Side-chain swaps in a minibinder against a HutD family protein

A phenylalanine presents its ring from a strand of the target, a HutD family protein from Micrococcaceae, in a site that also holds leucines, glutamines and arginines. All structures and outcomes here come from computation, not measurement.

Target sequence: MLIIPFASLKPQPWRNAGGTTREIAAGGNADTPDWRLSIADLDQAGSFSAFPGLERTFMLIEGEVVELTVDGEVRRLERFRPLRFDGGSAVSCALPTGPCRALNIMVRKDAAGAGILVAELSKKQPLALAEGQFAVLLQGKAEASDGSGTQQLDVFDTVAGAASGPAQEHGVEIAGRGFAALISVFAQAHPED

Starting binder: PVDIYEFTIEELARIVEEGDEEAARRIVEGLIAEGYTRQDAEAFVALLLAQAAIMVRRRRARQ

The binder has 63 residues, so higher numbers always belong to the target. Its third helix runs across that phenylalanine, F186, toward A128 and Q125, while its loops reach R81, P82, R84 and L117. Each trial modifies the best design so far.

What does E34M/Y36H do? Binder E34 forms a salt bridge with R81 and a backbone hydrogen bond with R84, while loop residue Y36 rests against R84 and G115 and hydrogen-bonds to the I116 backbone. Computed binding goes down, and the variant cannot be placed reliably. Losing the charge or shrinking the ring could be responsible.

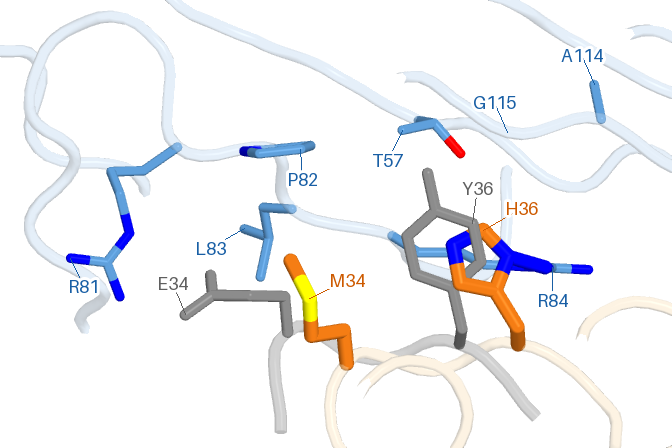
E34M/Y36H near target R81, R84 and G115, with old side chains gray, new ones orange and target residues blue. The close-ups each come from a single predicted structure, whose polar contacts are dashed; the text follows the consensus of the predictions, so the two can differ.

How does E6D/R59Q fare, when E6 in the binder's first loop has no lasting partner and R59 in helix 3 hydrogen-bonds to Q125? It scores about level with the start, which is retained. D6 only grazes R81, and Q59 preserves the bond to Q125, suggesting that this contact needs no charge.

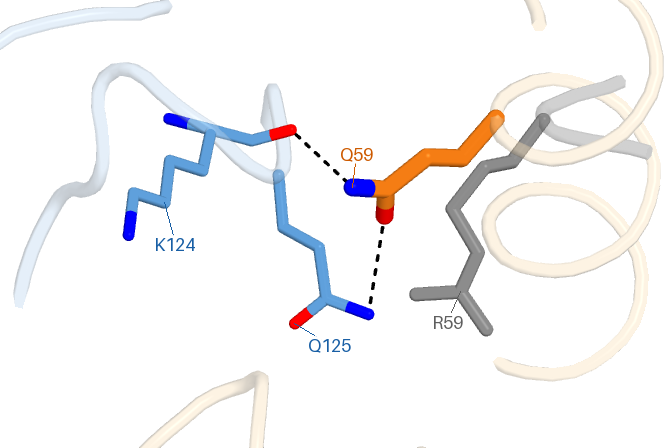
R59Q beside target K124 and Q125.

Y36 lies against R84 and G115, and Q39 in helix 3 just brushes Q188. What follows from Y36W/Q39R? Computed binding goes up sharply, and both swaps are carried forward. In a shifted pose, W36 leans on R84, R39 hydrogen-bonds to Q188, and D3 pairs with R81. A broader ring may suit arginine's flat, charged end, though this trial cannot separate the swaps.

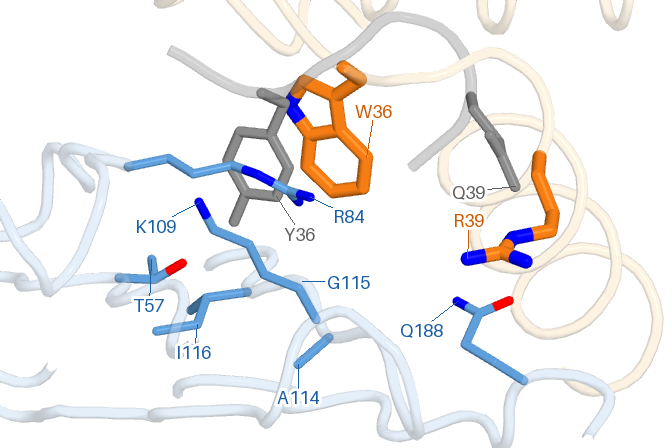
Y36W/Q39R with target R84, G115 and Q188.

What about L47H/R57Q in helix 3, where L47 touches Q133 and F186 and binder R57 has no steady partner? The pair scores far below the best design so far. H47 keeps Q133 and hydrogen-bonds to S184 but leaves F186. Burying a polar ring may cost more than that bond repays.

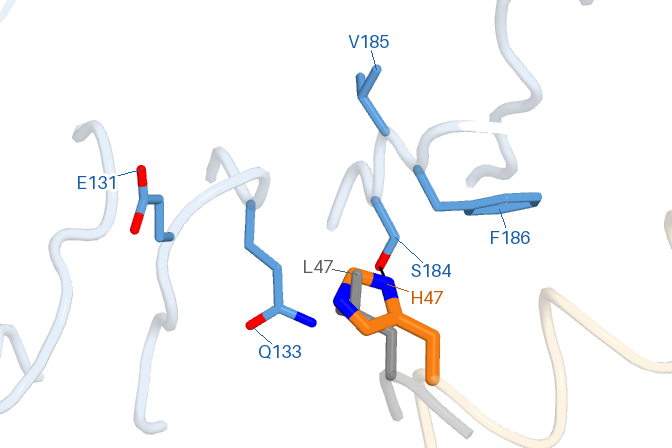
L47H among target Q133, S184 and F186.

F44, in helix 3, covers G115, S184 and F186. What is the effect of F44E? It is expected to hurt badly, and no dependable pose emerges. Glycine leaves room for a ring to lie close to the strand, whereas a carboxylate there would probably shed water without finding a countercharge.

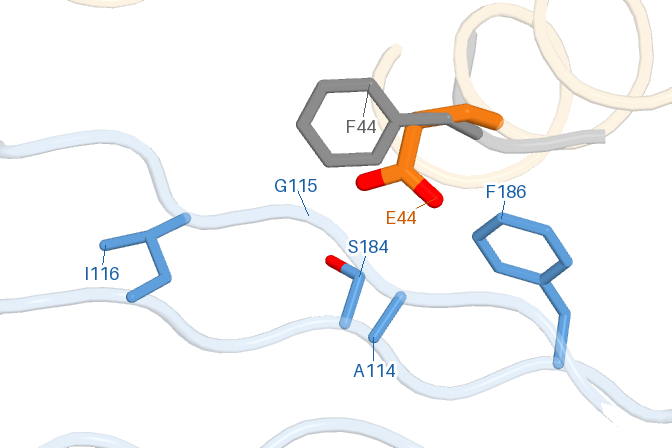
F44E laid onto the earlier design's pose, near target G115, S184 and F186.

How does L47R change things at the leucine touching Q133 and F186? Computed binding falls steeply. R47 still meets F186 and hydrogen-bonds to the E131 backbone. Together with the histidine result, this suggests that the spot takes bulky polar groups poorly, even when they find a partner.

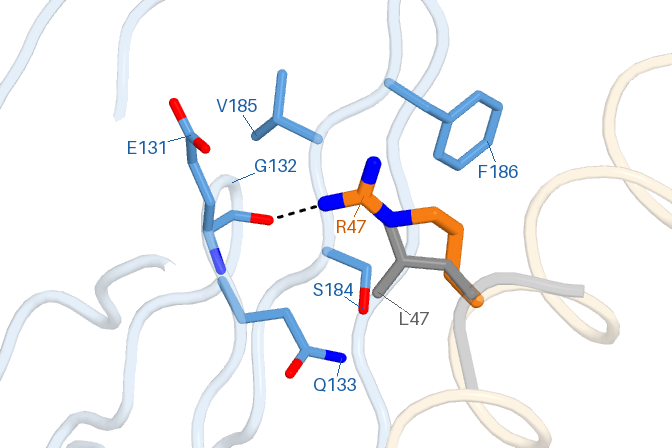
L47R near target E131, Q133 and F186.

L48 in helix 3 sits against L117. What happens with L48I? The variant scores below the best design so far. I48 only skims L117 and S184, and neighbouring L47 loses Q133. Isoleucine is similarly hydrophobic, so its branching nearer the backbone probably fits less well.

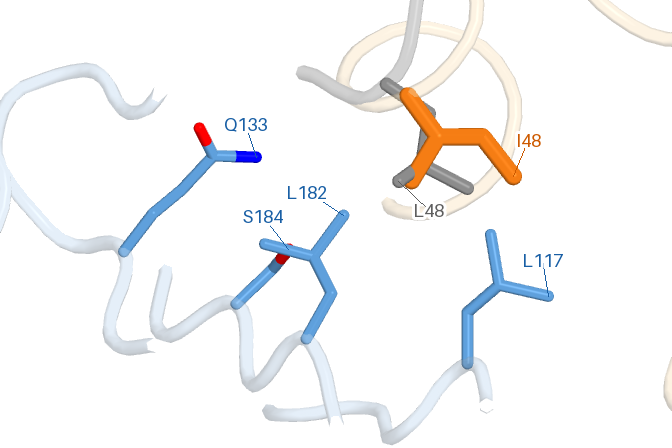
L48I with target L117 and S184.

What comes of Y5N/R39Q, given that loop residue Y5 touches P82 and R39 hydrogen-bonds to Q188? Computed binding goes up, and this becomes the best design so far. N5 has no steady contact, the restored Q39 bonds to Q188, W36 gains G115, and the D3 salt bridge is lost. The tryptophan may settle better, but neither swap can be credited alone.

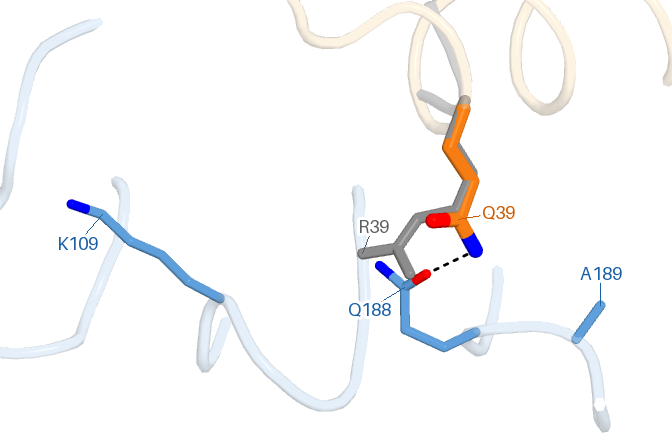
R39Q beside target Q188 and A189.

Loop residue F7 contacts L117, while R59 lies along Q125 and hydrogen-bonds to it. Where does F7Y/R59P land? It scores far below the best design so far. Neither new residue holds the target, and Q51 and R58 lose packing against A128 and E173, respectively. Proline may distort the end of helix 3, although the tyrosine could contribute too.

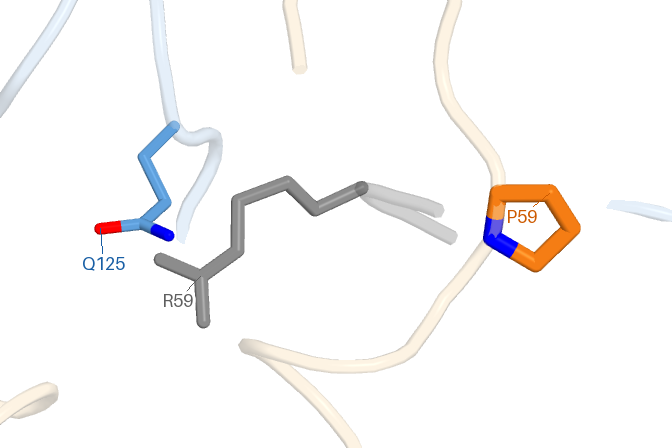
R59P beside target Q125.

What does W36Y alone do to the ring resting on R84 and G115? Computed binding drops a long way. Y36 retains both contacts and adds a hydrogen bond to the I116 backbone, while I9 loses L117. This isolates the value of tryptophan, whose larger surface probably matters more than tyrosine's extra bond.

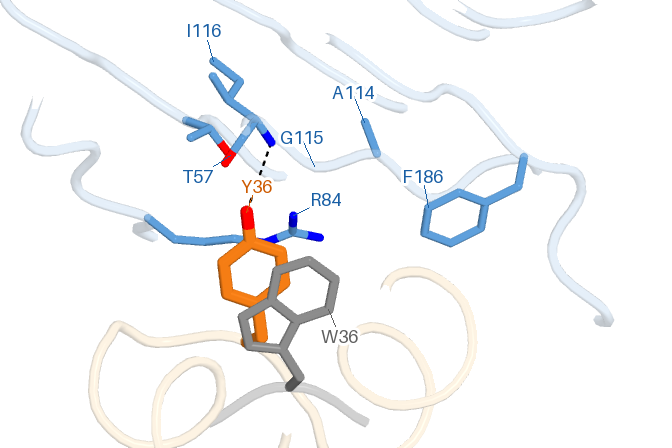
W36Y with target R84, G115 and I116.

Q39 bonds to Q188, and F44 covers G115, S184 and F186. Is Q39I/F44Y expected to help or hurt? It is expected to hurt. I39 loses the target and the pose shifts, with Y44 moving to P82 and L117 and bonding to the V118 backbone, while W36 leaves R84. The new hydroxyl may favor a different seating, though the lost Q188 bond could also matter.

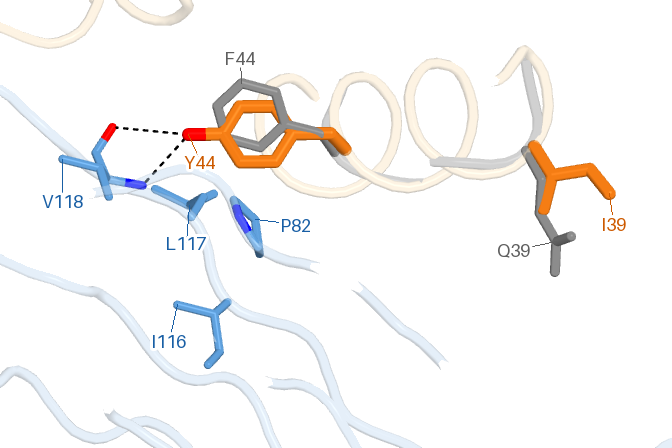
Q39I/F44Y near target P82, L117 and V118, with the old binder laid onto the new pose.

How does A24V/W36Y compare, when A24 in helix 2 has no steady target contact and W36 meets R84 and G115? Computed binding goes far down. V24 finds no partner, Y36 keeps both of its neighbours, and F7 and I9 lose L117. The tyrosine swap could account for this, as it did alone.

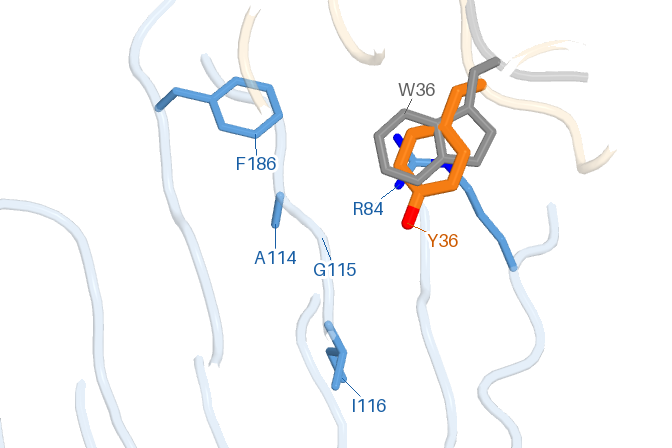
W36Y near target R84, G115 and F186.

And G19A/W36F, which changes that same ring on R84 and G115 along with a loop glycine lacking target contacts? It scores below the best design so far. F36 touches the same residues and A19 stays unengaged, so the contacts do not explain the drop. A smaller ring is a plausible cause, as is loop strain from replacing glycine.

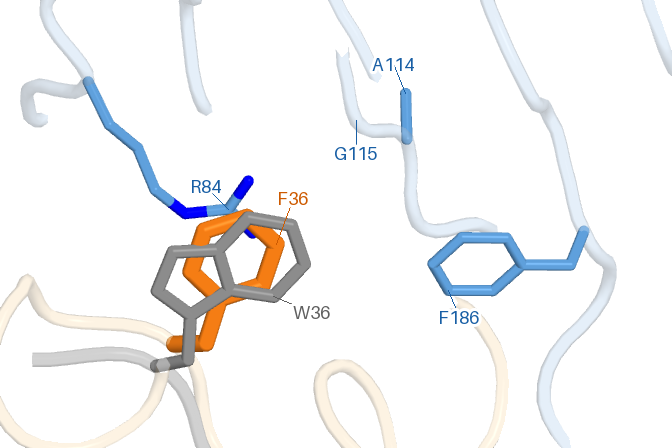
W36F with target R84 and G115.

Binder E6 now forms a salt bridge with R81. What does E6N do? Computed binding is essentially unchanged, and the swap is not kept. The bridge disappears, as does the contact of I9 with L117. The ion pair is probably exposed enough to water to contribute little.

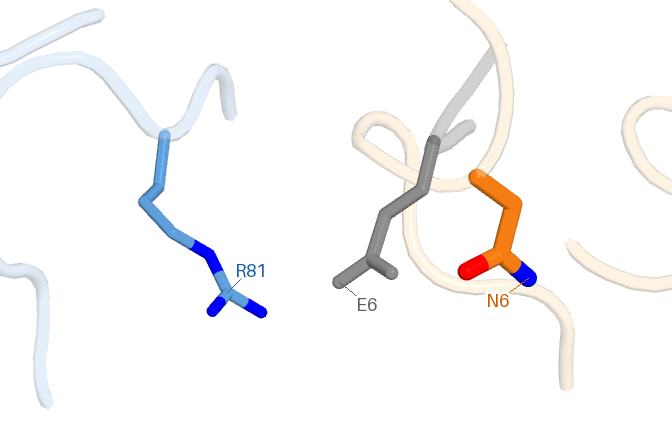
E6N beside target R81.

What happens when F7V replaces the loop ring that touches L117? The variant scores above the best design so far and takes its place. V7 still reaches L117, I4 joins it, and D3 and N5 engage R81, although Q51 loses its hydrogen bond to Q133. A compact hydrophobic side chain may let the whole loop lie closer.

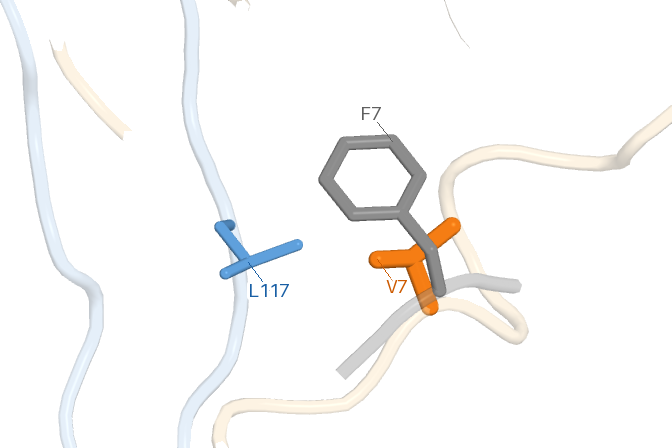
F7V beside target L117.

L48 also rests against L117. How does L48E fare? Computed binding goes down. E48 trades that contact for a hydrogen bond to S184, and F44 loses I116. As with isoleucine, losing leucine's fit is the likely cause, here compounded by a charge beside a nonpolar surface.

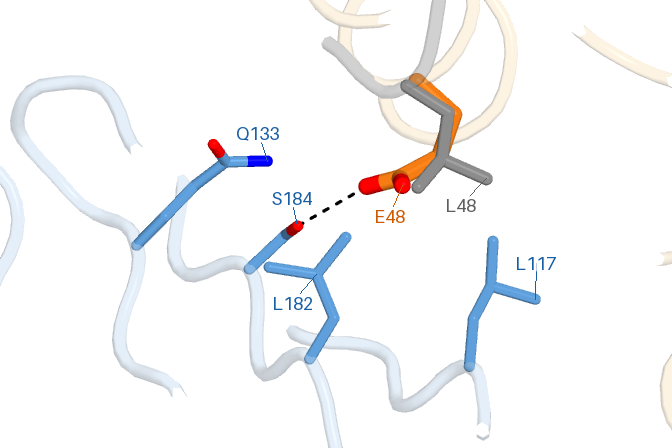
L48E near target L117 and S184.

What does L47A do, now that L47 contacts Q133 and S184? It scores about the same, so leucine stays. A47 hydrogen-bonds through its backbone to Q133, and Q51 gains L182. The earlier drops at this position therefore seem to reflect what was added more than the loss of leucine.

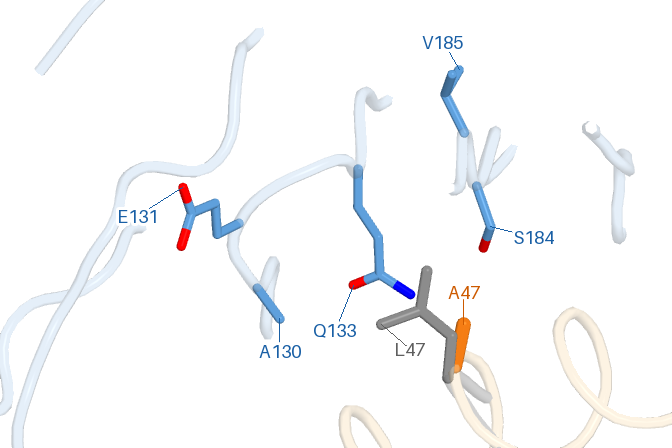
L47A with target Q133 and S184.

F44 spans G115, I116, S184 and F186, and L48 meets L117. What results from F44M/L48I? The pair is expected to hurt. M44 keeps all but I116, I48 merely brushes S184, and I4, Q39 and Q51 lose contacts. Since L48I lowered computed binding by itself, methionine's share is uncertain.

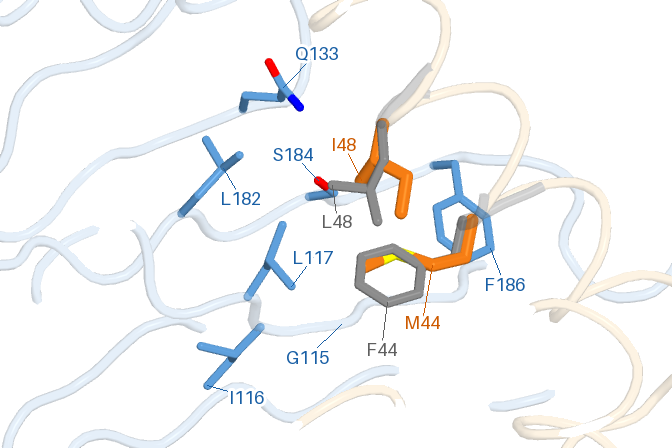
F44M/L48I among target G115, L117, S184 and F186.

The best design overall carries Y5N/F7V/Y36W and scores far above the start, with a confidently predicted interface.

Its sequence: PVDINEVTIEELARIVEEGDEEAARRIVEGLIAEGWTRQDAEAFVALLLAQAAIMVRRRRARQ

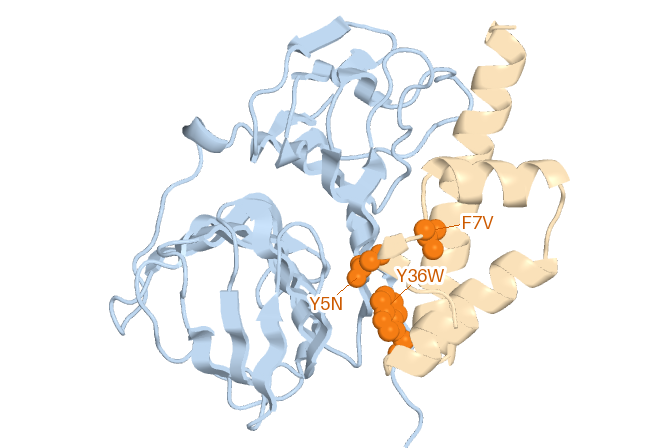
The final complex, with the target pale blue, the binder pale orange and side chains that differ from the start as orange spheres.

Against this target, the predictions favor tryptophan at binder position 36, lying on R84 and G115, phenylalanine at 44 over G115 and F186, and both leucine at 48 and a compact valine at 7 against L117. Position 47 accepts leucine or alanine. Polar contacts surround these, including Q39 with Q188 and arginine or glutamine at 59 with Q125. The bonds of D40 to R84, Q51 to A128 and R58 to E173 are modelled but never tested by a swap.

The predictions disfavor smaller rings at 36, negative charge at 44 or 48, isoleucine at 48, bulky polar residues at 47, and probably proline in helix 3. They favor keeping the close fit of the central nonpolar side chains over trading it for an extra hydrogen bond.